Shaping a nanobody against a von Hippel-Lindau beta domain protein

Target, a von Hippel-Lindau disease tumour suppressor beta domain-containing protein from Nitrospirillum (possibly one domain of it): MKYQVLRRSIMRKFAFFCALAFPLLSASYASAQQCDNQQEPSPQTRVKSGLSLQNTTNSQINVLWAGFDGVLTHYTTLQPKQTADFVTYVGHIWYLEAFTPSGAVCLGPIRPVQASACKMKISLQGGDFAYEQQGCQVE

Starting nanobody: QVQLVESGGGLVQPGGSLRLSCAASRSISGFLLTGWYRQAPGKERESVASHWLGDIINYADSVKGRFTISRDNAKNTVYLQMNSLKPEDTAVYYCTTAAGDEESQSWGQGTQVTVSS

Here is the predicted structure of the unmutated complex.
């Protein structure tokens, strides 16, 4: 499952030995975890946008907003198969969190990038979030 | 504040069609969001169709391919065309809008749709 790949971009100190190391995928990855409570703050922009989320999973999904202080605030919970629409702002930072039988999973940051909507269709594959999107930046 | 009035609900047999209308009290041209939600007895309200600025449209999986959201700006009216109706589509349907110059979504009072033989 390839969506785990999204999380490795946090600060990497690189030695100049990079030419050899090809971790053969097994990687290394940390196991899935719930979202960290402290994140990059949402900017105080005034350009309105939308967040349109479709939960195609059989799990509840918590929708979390990174506040102006960077603290994740629970906004709502999407029930299994629920679609919901929220007015937000371009550049505001959102996270999705689920607690599945295989553990907690987190997806984000999610940012609407246009003055219309960030549309996401969300699934779970192999115990991790998978998604399709339009109008979003997801890392 | 925008006032919204839904109409077009009723009783229809499975496989039938209905078109819901939502008349807005002001121009809806350029609104950030126009959309339809529904609430069945004992269930939470859910999004059925949403139409965002820039023609970004989202449908619930359960209605995709059967329902179509549209609008007529000259009449300040939003529509939901519902085809191939099923008993599980039975619900009160609510229109919603969000204008870019207002702080909150507006909601109508709802119209009942009943799909039953």

The site is mostly beta strand, including target K48 to Q54, Q82 to V87, A117 and K119, with loop residues A115 and S116 alongside. Binder Y37, S47 and S50 hydrogen-bond to target D85, binder L32 and W52 supply packing, and CDR3 reaches target K48. Numbering is sequential along each chain and follows no antibody scheme. All structures and changes in binding reported here are predicted, not measured.

1. The first variant is S50I+Y59G, both in CDR2. S50 hydrogen-bonds to target D85, and Y59 grazes target Q54. For binding to the target, the prediction is strongly unfavorable. No reliable pose emerges. Isoleucine may crowd a polar spot and glycine may loosen the fold, but the two effects cannot be separated.

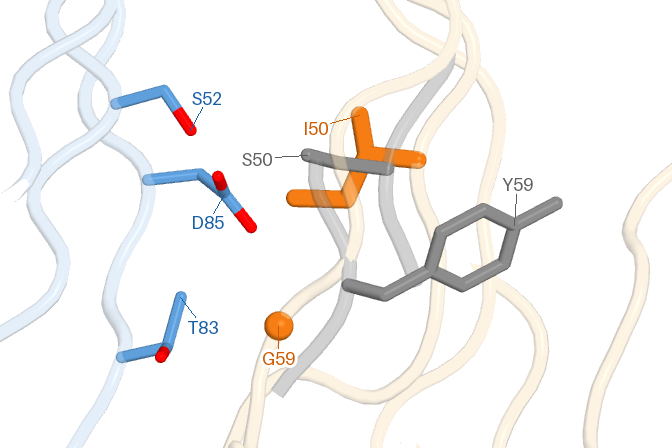
S50I+Y59G overlaid on the earlier pose, with old side chains gray, new ones orange, and target S52, T83 and D85 blue. Each close-up shows one of several predicted models, with close polar atoms joined by dashes; the description keeps to bonds found in a majority of the models.

2. L53I+N58D changes two CDR2 residues: L53 rests on target S116, while N58 hydrogen-bonds to target S52 and lies against K119. In terms of predicted binding, this is neither a gain nor a loss, and the start remains the running best. The nanobody docks differently, with I53 against target W65, T73 and Y75 and D58 in a salt bridge with target R46. A tie therefore does not show that the original site tolerates these replacements.

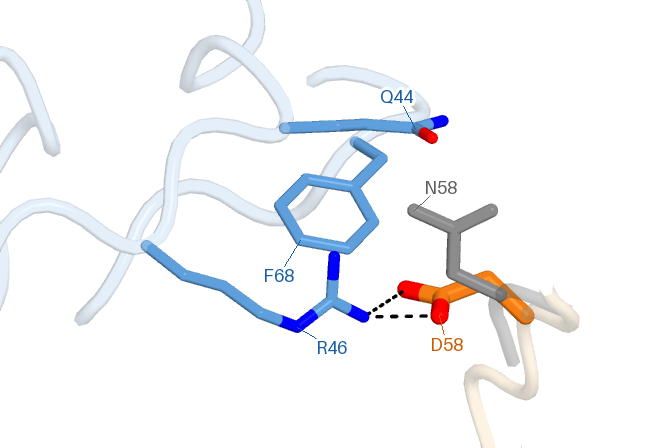
N58D near target Q44, R46 and F68, with the old binder overlaid on the new pose.

3. I57E+E102D replaces residues that hydrogen-bond through the backbone, I57 in CDR2 to target K119 and E102 in CDR3 to target K48. In the model, the pair probably renders the binder less sticky toward the target, and it is set aside. Both bonds persist, so the contacts do not explain the result.

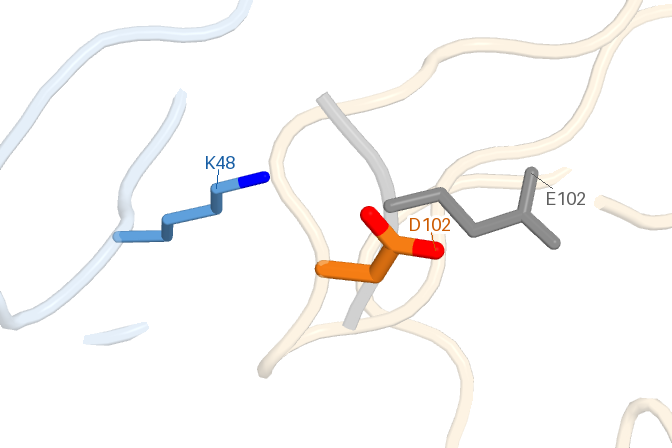
E102D beside target K48.

4. In L32D+E102T, the CDR1 leucine lies against target S49, V87 and S116, and E102 has its backbone bond to target K48. Binding after these replacements is predicted to be far weaker. The model finds no dependable pose, perhaps because burying a charge in place of leucine is costly, though T102 may contribute.

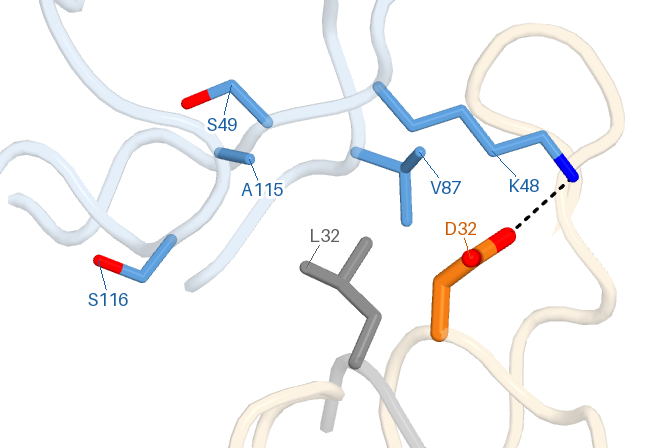
L32D among target K48, S49, V87, A115 and S116.

5. Next comes W52L+I56V+Q105G. In CDR2, W52 covers target G50, S52, D85 and A117, and I56 meets target A117 and K119; Q105 in CDR3 brushes target V87. On this prediction, the variant would make binding much weaker. No convincing complex forms. All three side chains shrink, so lost packing is a plausible cause.

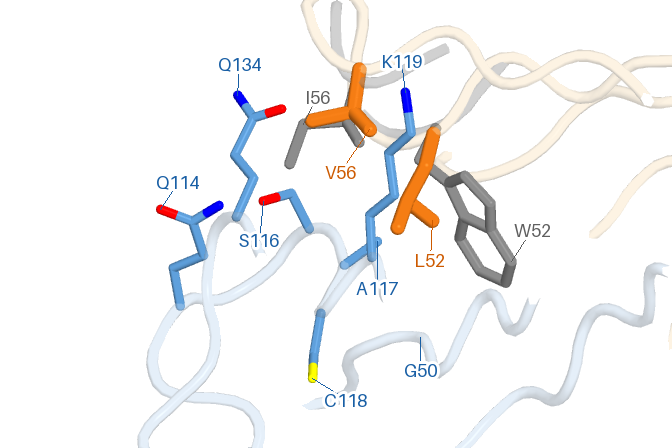
W52L+I56V overlaid on the earlier pose, near target G50, S116, A117 and K119.

6. L53F+E103Q alters the leucine on target S116 and a CDR3 glutamate just within reach of target K48. The computed effect on binding is highly unfavorable. The pose becomes uncertain. The ring may be too bulky beside the target loop, or removing a negative charge near the lysine may matter.

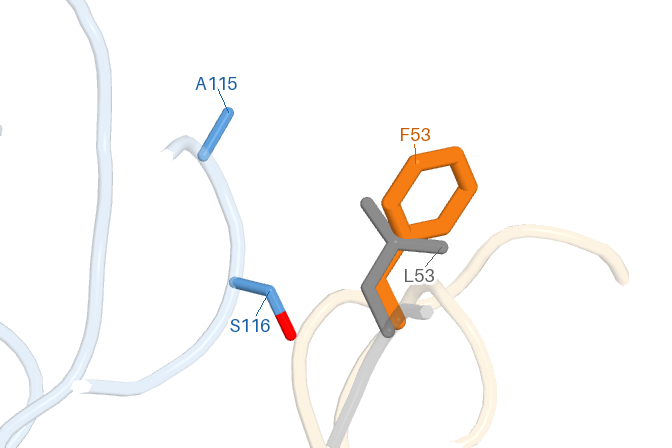
L53F beside target A115 and S116.

7. T34V+E103D combines a CDR1 position that has no lasting target contact with that same glutamate near target K48. In terms of predicted binding, it is an improvement and becomes the running best. D103 forms a salt bridge with target K48, suggesting that the shorter acid places its charge better. V34 still makes no stable contact, but an indirect contribution is possible.

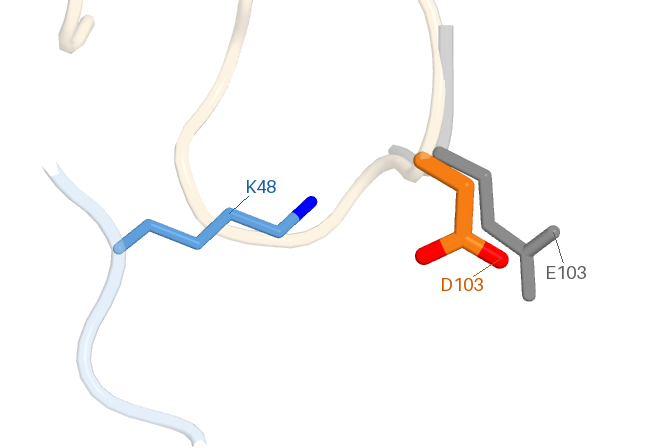
E103D beside target K48.

8. In I57L+G100F, I57 has its backbone bond to target K119, and G100 in CDR3 skims target K48. As modelled, the pair renders the binder stickier toward the target, and both replacements are carried forward. L57 keeps the bond, while F100 settles against target K48 and A115. Binder L32 and A99 also gain contacts with that lysine, although L32 leaves target V87. The ring plausibly helps by covering nonpolar surface that glycine leaves open.

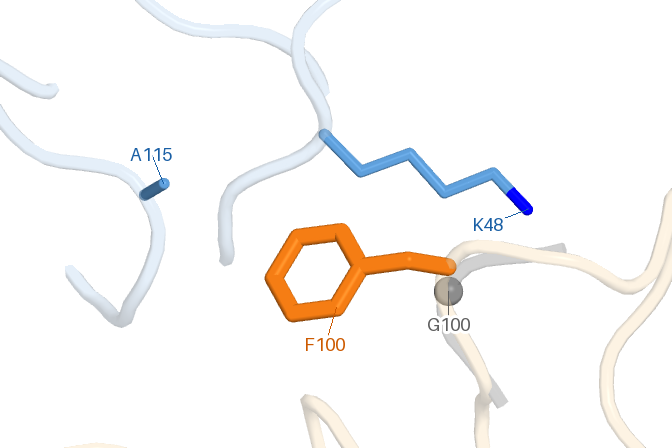
G100F with target K48 and A115.

9. L33Y+L53S+S104E spans all three CDRs. L53 rests on target S116, while L33 and S104 have no consistent target partner. Binding after these replacements is predicted to be stronger, making this the running best. Y33 lies against target D85 and hydrogen-bonds to it, as binder S50 and W52 lose hydrogen bonds there. S53 stays on target S116 and adds a backbone bond, binder R45 gains one to target Q82, and E104 has no regular contact. Tyrosine's reach and serine's small size may both improve the fit.

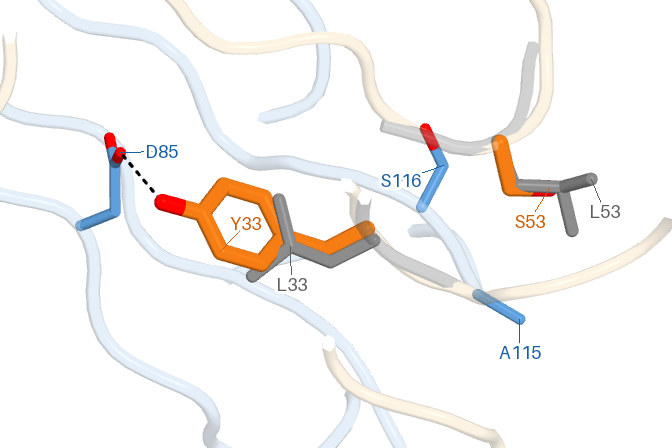
L33Y+L53S with target D85, A115 and S116.

10. S50P+L57Y changes S50, now only brushing target S52 and D85, and L57, whose backbone bonds to target K119. On this prediction, the pair would make binding far weaker. The pose shifts, neither new residue holds a contact, and the backbone bonds to target Q82 and S116 disappear. Proline may distort the binder's strand, though the bulkier Y57 could also be responsible.

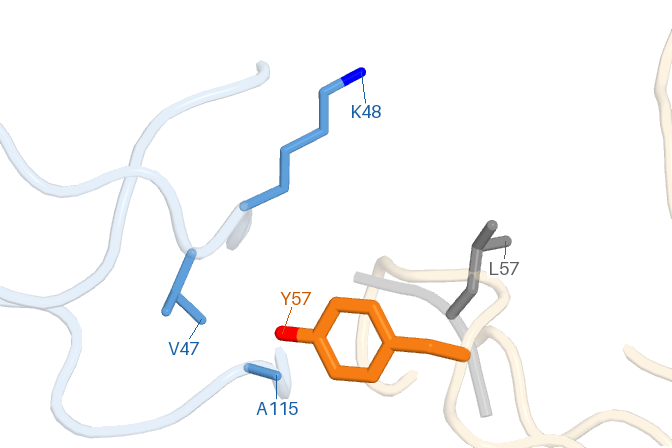
L57Y with target V47, K48 and A115, the old binder overlaid on the new pose.

11. Y33L+Q105E restores leucine where tyrosine bonds to target D85 and replaces the glutamine that grazes target V87. For binding, the prediction is unfavorable. L33 has no lasting contact, and binder S53 loses its backbone bond to target S116. E105 leans on target V87 and binder S50 bonds to target D85 again, but these gains apparently cannot make up for the tyrosine.

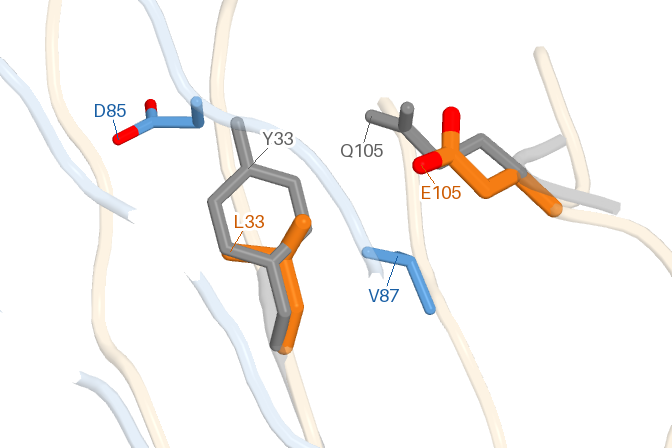
Y33L+Q105E with target D85 and V87.

12. W52F+E102D replaces the tryptophan over target G50, S52, D85 and A117, and the glutamate whose backbone bonds to target K48. In terms of predicted binding, this is a large step backward from the running best. No trustworthy pose remains. Since E102D keeps its contact in variant 3, suspicion falls on the smaller ring, which may cover this patch poorly.

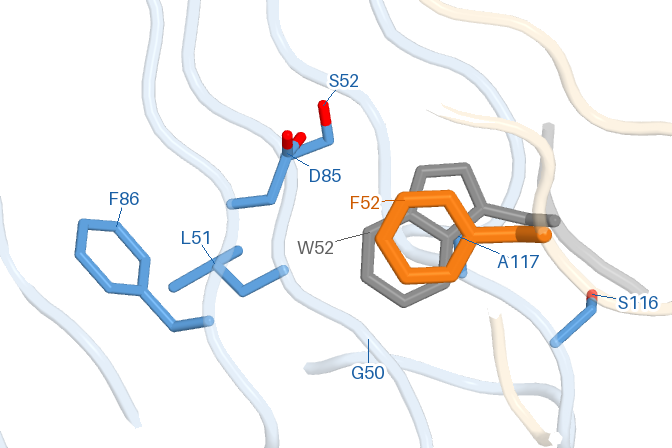
W52F among target G50, S52, D85 and A117.

13. A99S+F100Y changes neighbors in CDR3. A99 now touches target K48 only lightly, while F100 makes a backbone bond to that lysine and lies against it and target A115. In the model, the pair renders the binder stickier toward the target and becomes the running best. S99 makes a backbone bond to target K48, and Y100 keeps the earlier contacts while hydrogen-bonding to the backbone of target A115. These additions seem to outweigh a lost backbone bond between binder S53 and target S116.

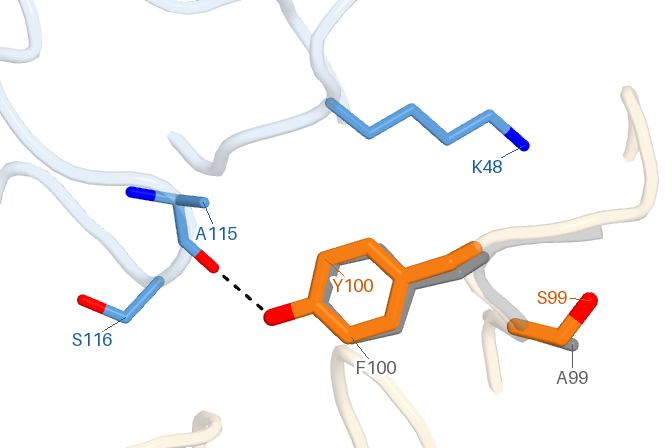
A99S+F100Y with target K48, A115 and S116.

14. S50D+D103Y replaces two residues whose contacts are by now faint, S50 with target S52 and D85, and D103 with target K48. Binding afterward is expected to be much weaker. The model cannot place the binder reliably. D50 may repel target D85, and Y103 gives up a charge that complements the lysine.

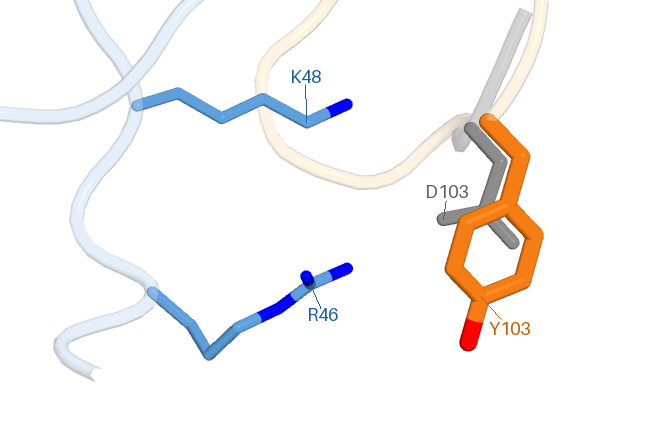
D103Y overlaid on the earlier pose, near target R46 and K48.

15. In S50H+I56M, S50 skims target S52 and D85, and I56 sits against target A117, K119 and Q134. On this prediction, the pair would make binding far weaker. Again no clear pose emerges. Histidine may not fit the serine's space, and flexible methionine may pack less well than isoleucine.

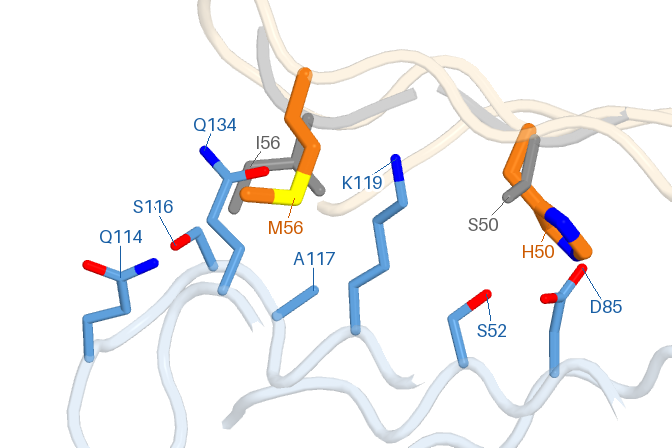
S50H+I56M overlaid on the earlier pose, near target S52, D85, A117, K119 and Q134.

The overall best is variant 13, predicted to bind far better than the start. It carries L33Y+T34V+L53S+I57L+A99S+G100Y+E103D+S104E.

Final nanobody: QVQLVESGGGLVQPGGSLRLSCAASRSISGFLYVGWYRQAPGKERESVASHWSGDILNYADSVKGRFTISRDNAKNTVYLQMNSLKPEDTAVYYCTTASYDEDEQSWGQGTQVTVSS

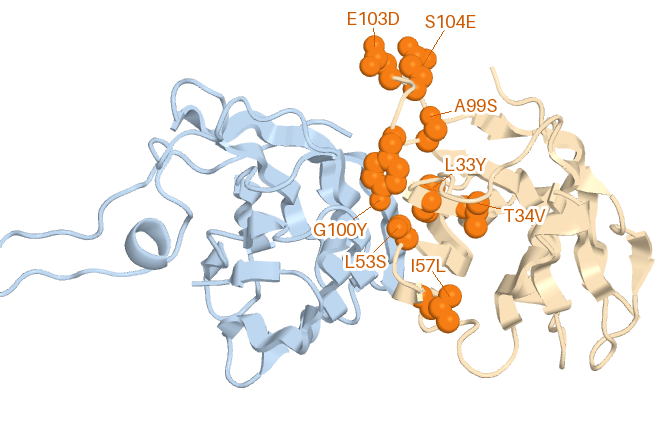
The whole final complex, target pale blue and binder pale orange, with side chains that differ from the start as orange spheres.

The predictions favor a binder that surrounds target D85 with neutral hydrogen-bonding partners: Y33, with framework Y37 and S47. They favor nonpolar packing from binder L32, W52 and I56, with N58 bonding to target S52 and a small residue at binder position 53. At target K48 and A115, they favor an aromatic ring at binder position 100, tyrosine in the best design, supported by backbone bonds from positions 99, 100 and 102 and an acid at 103.

The predictions argue against a charge at binder position 32, a smaller side chain at 52, a bulky ring at 53, loss of the acid at 103, and bulky, acidic or proline replacements for S50. Because every variant combines replacements, each preference for a single position remains an inference.